Nanobody design against Testis specific 10

The starting design is a 113-residue nanobody (VHH) that lies against helical stretches of Testis specific 10, from Boreoeutheria. The target sequence may be a single domain of the protein. Every structure and outcome here comes from computation, and no affinity has been measured.

Target: MIKSTSEGPRRLSPSSRGTNCDVELLKTRDREELKDMLEKYERHLAEIQDNIKILTSERDKTFLLYEQAQEEIARLRREMMKSCKSPKSTTAHAILRPVETERDTAFTDLRRMTIERDSLRERLKV

Starting design: EVQLVESGGGVVQPGGSLRLSCVASRIDFRIYSMAWYRQTPGNQRDWLATIISNGATIYADSVKGRFTVSRDNAKNTVYLQMNSLRPEDTALYYCRDKNWGYWGQGTLVTVSS

Computed backbone of the complex, before any changes:
């Protein structure tokens, strides 16, 4: 065992006295390796759980956008019928199309986010 | 004007199943998006599931895996199959037309032993 912390050559010249010292060193090393493995595993789980939280938050925001667009489409359709305009007229189509596009984009994003989050949840169960 | 009529509610024991129906009239059902909601006393209506005209679906996390929405365009009907029912599923269930925003009258589901 090296006793000196002095300068100079990086020499290890310990005279180990016993199998008991070696056994205790091995037991300590095994315990530290297990602690390191546990810490890495816990960090990995925490990262997956954080990603699930982020995806859940983004999914909830996207659902709100989807619902708002769908309600606006319904409102616009009702207003067009009150004005005796056909919902299928060229003017009606131009008013509705941007909001319908926003709704359809949000729906696609919702399905994608749900699939991604559910995939991460399944990985936690394994 | 869209008219929506829900049916199929009733009393069921925990773990049981029910299928709700919502018949829509005065519309070309094939192009409609439909949704299910539920409401308990003193609370807002909670969204449960949506099925769009092409059959794609989305579900609230609280019911995913237990509830299934489907449609039969020939019958102008949307269904909600509810499995593994729990006492907290007790509520008044509504269908809603998402294209115009009209509501049905609701059908009561009670889950109790």
């Amino acid at each position: 065992m090296i006793k000196s912390t002095s300068e100079g050559p990086r020499r290890l010249s310990p005279s180990s006295r016993g199998t008991n010292c070696d056994v205790e060193l091995l037991k300590t090393r095994d315990r530290e390796e297990l602690k390191d493995m546990l810490e890495k595993y816990e960090r990995h789980l925490a990262e997956i759980q954080d990603n699930i939280k982020i995806l859940t938050s983004e999914r909830d925001k996207t659902f709100l956008l989807y619902e708002q667009a769908q309600e606006e489409i319904a409102r616009l359709r009702r207003e067009m019928m009150k004005s005796c305009k056909s919902p299928k007229s060229t003017t009606a189509h131009a008013i509705l199309r941007p909001v319908e596009t926003e709704r359809d984009t949000a729906f696609t994003d919702l399905r994608r986010m749900t699939i991604e989050r559910d995939s991460l949840r399944e990985r936690l169960k394994v | 004007e869209v008219q929506l009529v829900e049916s199929g509610g009733g009393v069921v024991q925990p773990g049981g199943s029910l299928r709700l129906s919502c018949v829509a009239s005065r519309i070309d059902f094939r192009i409609y998006s439909m949704a299910w909601y539920r409401q308990t006393p003193g609370n807002q209506r909670d969204w449960l599931a949506t099925i769009i005209s092409n059959g794609a679906t989305i579900y609230a996390d609280s019911v995913k895996g237990r509830f299934t929405v489907s449609r039969d365009n020939a019958k102008n009907t949307v269904y909600l199959q509810m499995n593994s029912l729990r006492p907290e599923d007790t509520a008044l269930y509504y269908c809603r037309d998402k294209n115009w925003g009209y509501w049905g009258q609701g059908t009561l589901v009670t889950v109790s032993s």

Residues are numbered sequentially along each chain, without an antibody numbering scheme. In CDR2, I52, A56 and I58 gather around target F107, and the T57 backbone hydrogen-bonds to target R111. In CDR3, R96 and K98 pair with the target's E67/E71 patch, while N99 and W100 lie by target R77. The framework contributes too: W47 rests on target F63, Y37 hydrogen-bonds to target E67, and D61 and K64 form salt bridges with target R117 and D118, respectively.

Each step edits the working design, the best nanobody up to that point.

Step 1. T57->E + W100->I, in CDR2 and CDR3, is predicted to bind more weakly. Beforehand, the T57 backbone bonds to target R111, and W100 lies across target R77, R78, M81 and P87. The variant has no reliable pose. Isoleucine may cover that surface less well than a flat ring, but the glutamate could also be responsible.

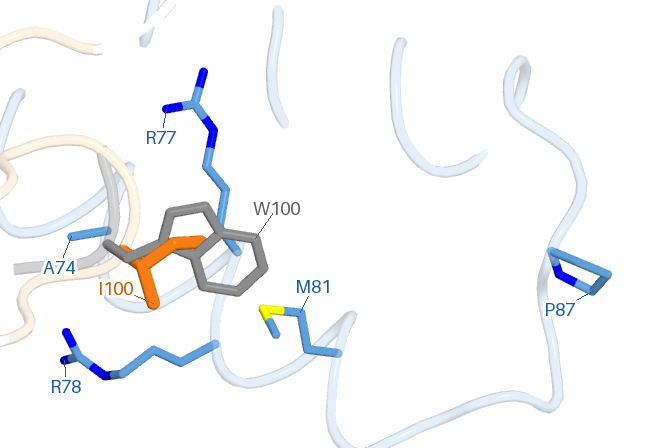
W100->I beside target R77, R78 and M81, with the old side chain gray, the new one orange and target residues blue. These views use one predicted model apiece and draw its polar contacts as dashes; the text goes by what most predictions agree on, which may be fewer bonds.

Step 2. N99->R + Y102->R, both in CDR3, gives much weaker predicted binding. N99 has a backbone hydrogen bond to target R77, while Y102 has no regular partner. The variant cannot be placed with confidence. An arginine next to target R77 would plausibly be repelled, though the effects of the edits cannot be separated.

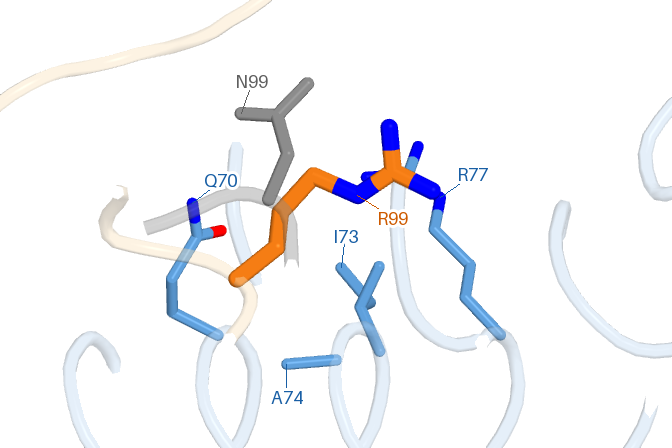
N99->R near target Q70 and R77, with the variant laid onto the earlier pose.

Step 3. With A56->G + Y102->L, in CDR2 and CDR3, the nanobody is predicted to bind more weakly. Glycine removes the methyl group that touches target F107 and R111, and may loosen the loop. Y102 could matter to CDR3's shape despite lacking a steady contact. The new pose is too uncertain to support either idea.

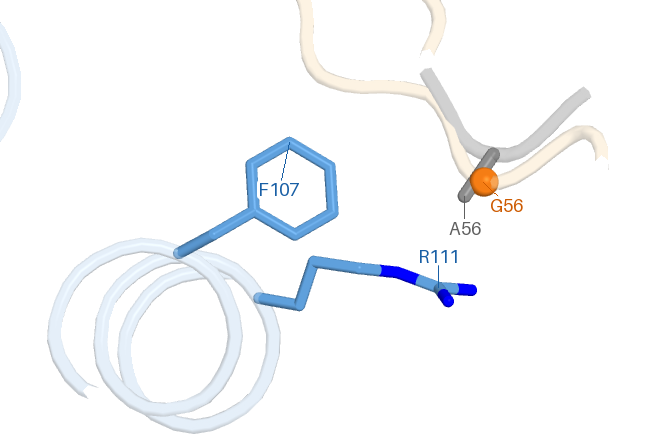
A56->G beside target F107 and R111.

Step 4. S33->T + N54->S, in CDR1 and CDR2, is predicted to bind more tightly and becomes the working design. S33 only grazes target Q70, and T33, with its extra methyl, brushes target Y66 as well. Position 54 stays out of contact. Elsewhere, I58 gains packing on target F63 and D61 a salt bridge with target R59, while Y37 loses its hydrogen bond and K64 comes near the like-charged target R117. A small shift in seating may explain the gain, which cannot be assigned to either edit alone.

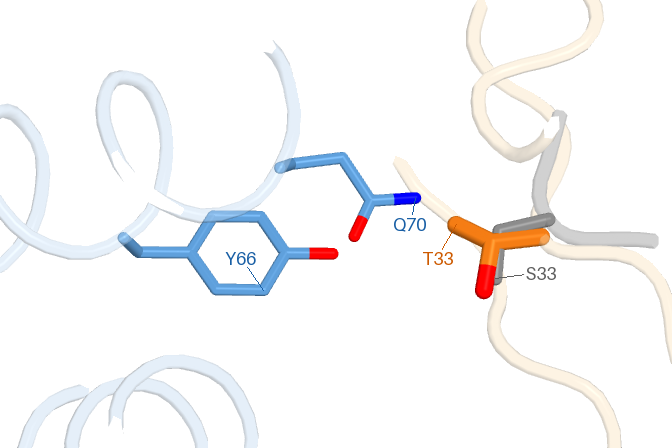
S33->T beside target Y66 and Q70.

Step 5. Y32->S + N99->D, in CDR1 and CDR3, tightens predicted binding, and both edits are carried forward. D99 keeps the backbone hydrogen bond to target R77 and adds a salt bridge with it, putting a negative charge on a side chain of much the same size. Neither Y32 nor S32 holds a steady contact. The charge pair is the likelier explanation, although it is not tested alone.

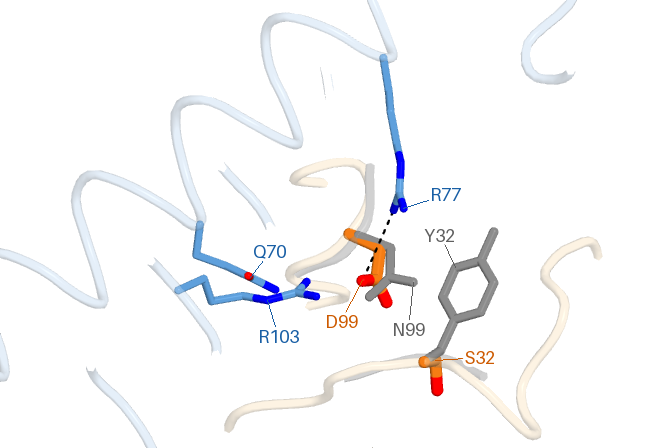
N99->D + Y32->S, with target Q70, R77 and R103.

Step 6. I58->F + G101->D, in CDR2 and CDR3, is predicted to bind much more weakly. In the working design, I58 nestles among target F63, Y66, F107, L110 and R111, and G101 just reaches target A74 and R78. No dependable pose emerges for the variant. A phenyl ring could crowd the hydrophobic cluster, or aspartate could disturb a loop shape that needs glycine.

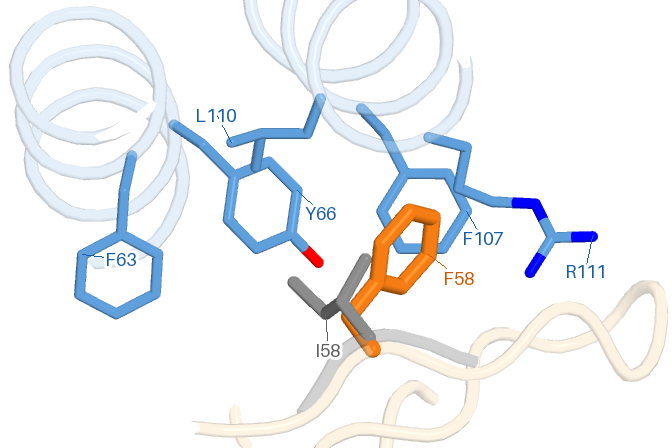
I58->F among target F63, Y66, F107, L110 and R111, with the variant laid onto the earlier pose.

Step 7. Predicted binding is far weaker with I52->T + D99->T, in CDR2 and CDR3. T99 retains the backbone bond to target R77 but cannot form the salt bridge. T52 still meets target F107, with a smaller, more polar side chain. I58 also leaves target F63, and the nanobody's Y59 gains a backbone bond to target R59. Lost charge pairing and poorer hydrophobic cover may both contribute.

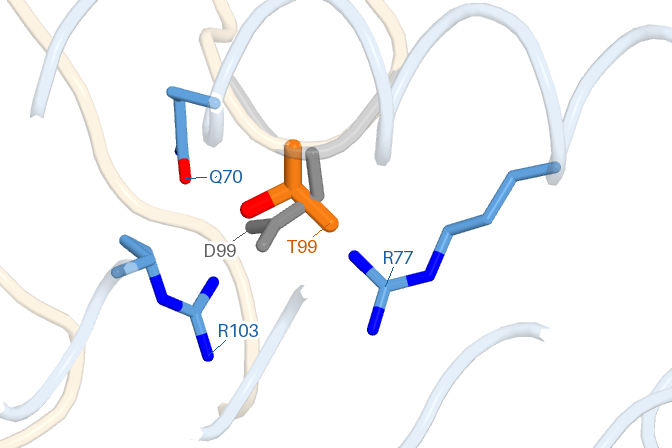
D99->T near target Q70, R77 and R103.

Step 8. W100->Y, alone in CDR3, is predicted to bind more tightly and joins the working design. Like the tryptophan, Y100 lies against target R77 and M81 and makes a backbone hydrogen bond to target R78. The unchanged contacts do not explain the gain. A smaller aromatic ring may simply fit this partly charged surface better.

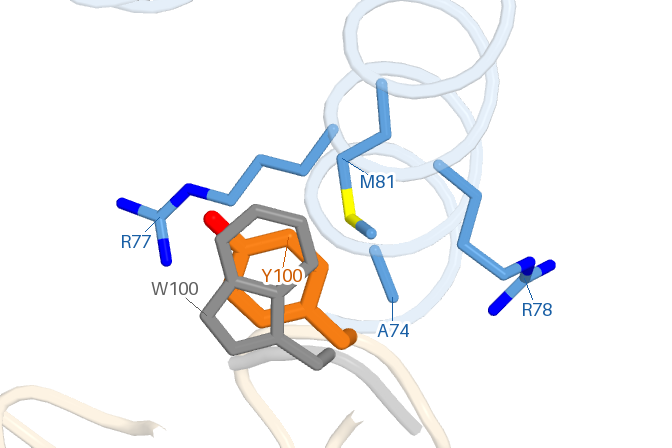
W100->Y beside target R77, R78 and M81.

Step 9. A56->L in CDR2 leaves predicted binding about the same, so alanine stays. Leucine touches target F107 and R111 just as alanine does. There appears to be room for the extra bulk, but no reward for it.

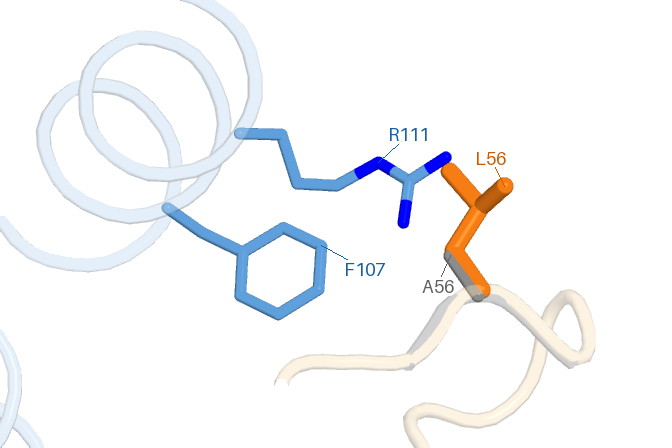
A56->L beside target F107 and R111.

Step 10. I31->T in CDR1 makes no clear difference to predicted binding and is not kept. Neither side chain engages the target consistently, which fits the indifference to a more polar residue here.

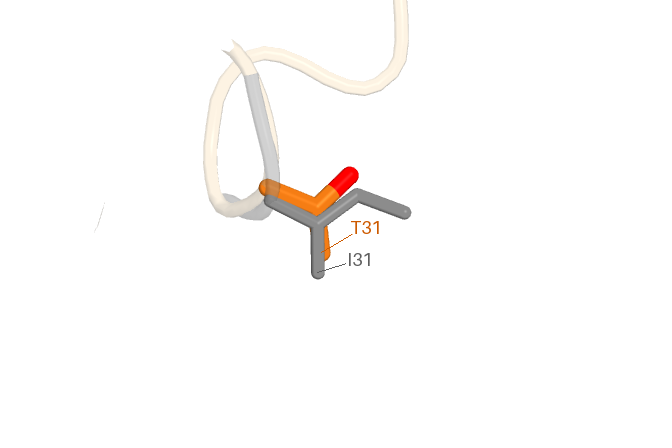
I31->T, with no target residue close enough to draw.

Step 11. After R30->S in CDR1, the nanobody is predicted to bind much more weakly. Neither arginine nor serine has a steady target contact, so direct interactions do not account for this. Farther off, I58 loses its packing on target F63, and K98 its backbone bond to target Q70. R30 may support the loop arrangement indirectly.

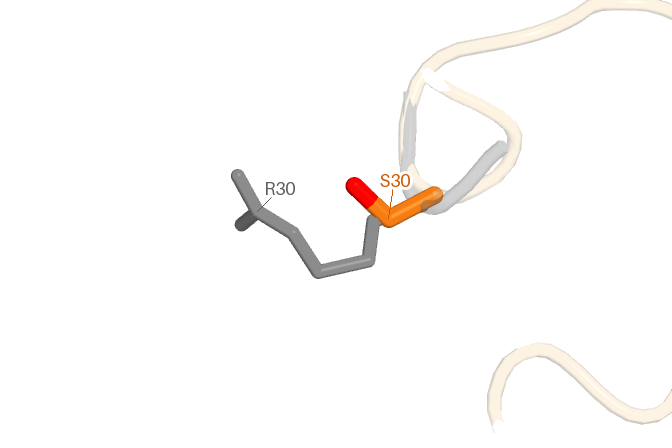
R30->S, with no target residue within drawing range.

Step 12. S32->D + T33->S, both in CDR1, weakens predicted binding. D32 gains a salt bridge with target R77, and S33 lightly touches target R103 along with Y66 and Q70. D99 adds a hydrogen bond to target Q70, packing on target R77 and a salt bridge with target R103. However, K98 loses its salt bridge with target E71, and I58 comes away from target F63. The new polar contacts may be bought at the expense of more useful ones.

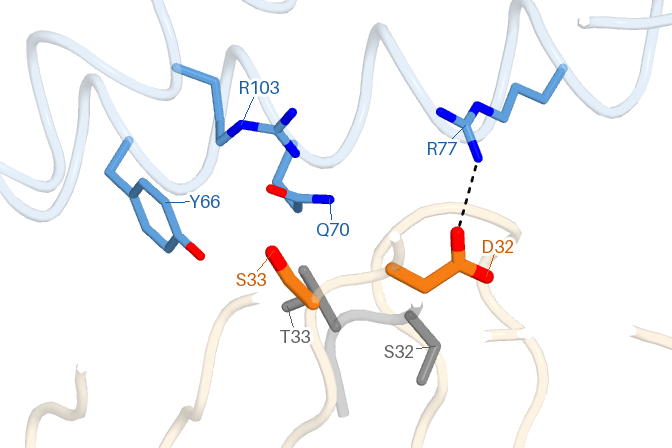
S32->D + T33->S, with target Y66, Q70, R77 and R103.

Step 13. S53->G in CDR2 is predicted to bind about as well as the working design, which keeps its serine. The position has no lasting target contact before or after, and its hydroxyl seems dispensable.

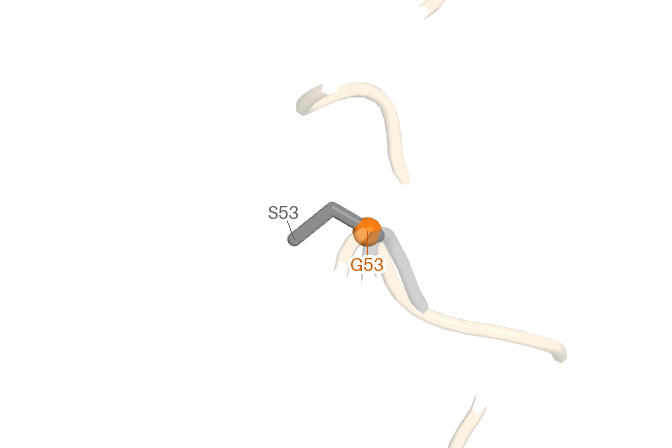
S53->G, with no target residue near enough to show.

Step 14. D28->T + S53->G, in CDR1 and CDR2, has little effect on predicted binding, and neither edit is retained. Both positions remain without steady partners. D99 picks up a hydrogen bond to target Q70 and packing on target R77, with no evident benefit.

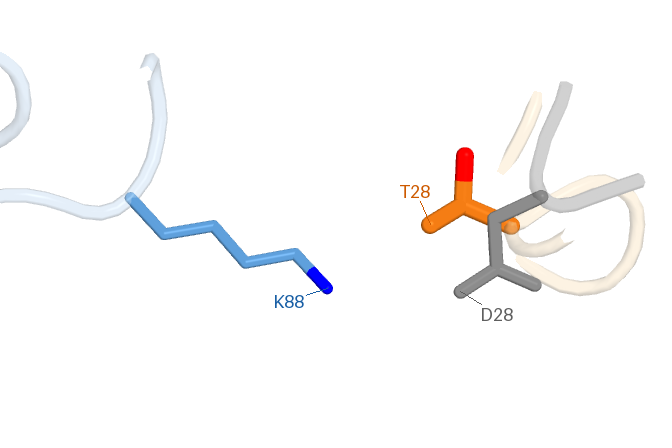
D28->T, with target K88.

Step 15. A56->W + G101->D, in CDR2 and CDR3, is predicted to bind far more weakly. A56 sits against target F107 and R111, with G101 skimming target A74 and R78, but the variant finds no trustworthy pose. Tryptophan may be too large where leucine fits. G101->D also features in the large drop at step 6, making it a suspect, though it is never isolated.

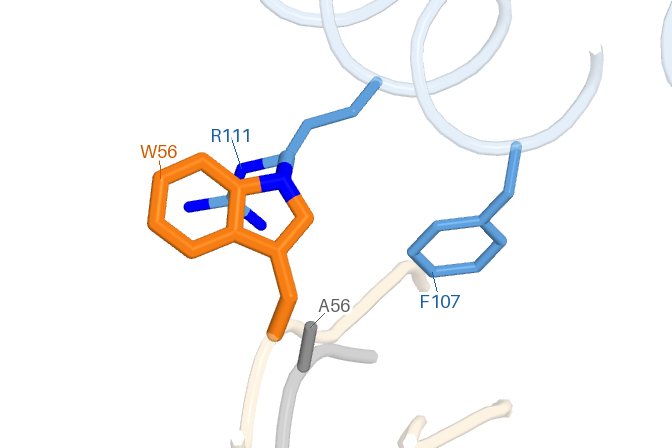
A56->W beside target F107 and R111.

Step 16. K98->Y in CDR3 makes predicted binding much weaker. Lysine forms salt bridges with target E67 and E71, and both packs against target Q70 and bonds to it through the backbone. Tyrosine rests on target Y66 and Q70 and hydrogen-bonds to target E67. Y37 regains its bond to that glutamate, while I58 loses target F63. Neutral contacts apparently cannot replace a positive charge at this acidic patch.

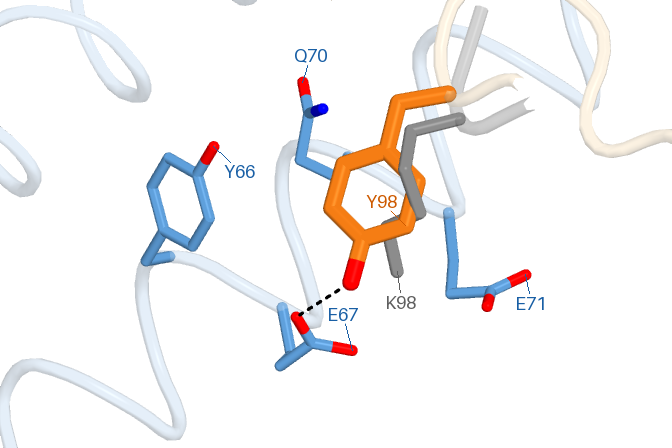
K98->Y among target Y66, E67, Q70 and E71.

Step 17. D28->T alone, in CDR1, leaves predicted binding essentially unchanged and is not adopted. Neither residue holds on to the target, so the negative charge seems unnecessary. I58 stops packing on target R111 without a noticeable cost.

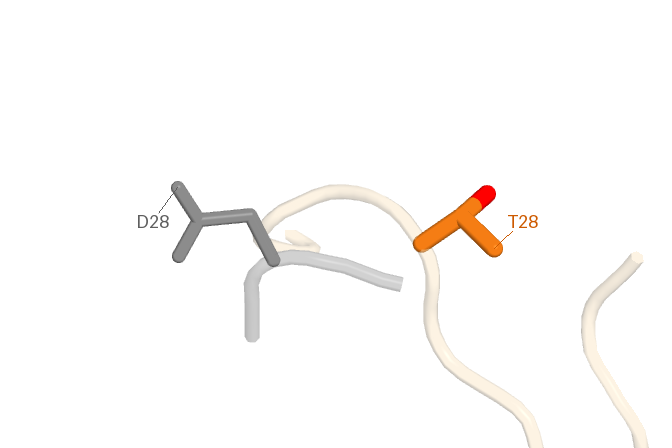
D28->T with the old binder laid onto the new pose and no target residue close enough to draw.

Step 18. D28->T + A56->L, in CDR1 and CDR2, is predicted to bind about as tightly as the working design, which stands. T28 makes no steady contact, and L56 meets target F107 and R111 as alanine does. I58 loses target F63 here too, so that loss alone is unlikely to explain the earlier drops.

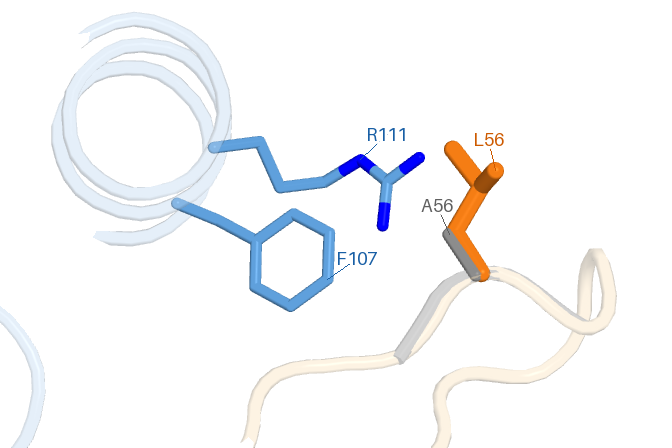
A56->L against target F107 and R111.

The best design overall is the one from step 8, carrying Y32->S + S33->T + N54->S + N99->D + W100->Y. It is predicted to bind much more tightly than the starting design, with moderate confidence in the modelled interface.

Final design: EVQLVESGGGVVQPGGSLRLSCVASRIDFRISTMAWYRQTPGNQRDWLATIISSGATIYADSVKGRFTVSRDNAKNTVYLQMNSLRPEDTALYYCRDKDYGYWGQGTLVTVSS

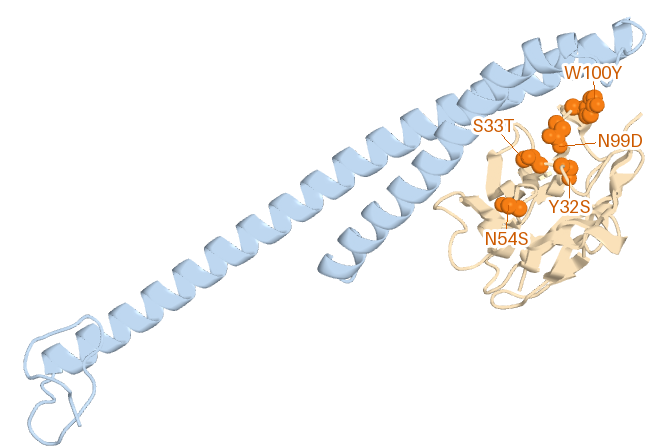
The final complex, with the target pale blue, the binder pale orange and side chains that differ from the start as orange spheres.

Against this target, the predictions favor a CDR3 that matches the local charges. Lysine at 98, alongside R96, serves the target's E67/E71 patch, and aspartate at 99 pairs with target R77. An aromatic residue at 100 covers target R77 and M81, with tyrosine preferred to tryptophan. Around target F107, the favored designs keep hydrophobic I52 and I58, with alanine or leucine at 56. Framework W47 rests on target F63, and D61 and K64 supply salt bridges, though none of these is varied.

The predictions argue against losing K98, or R30 despite its lack of steady contacts. Less certainly, because the evidence comes from paired edits, they disfavor arginine or threonine at 99, isoleucine at 100, aspartate at 101, replacing Y102, and S32->D + T33->S. The same caution applies to threonine at 52, glycine or tryptophan at 56, glutamate at 57 and phenylalanine at 58. Positions 28, 31 and 53 tolerate the substitutions tried but offer no predicted gain.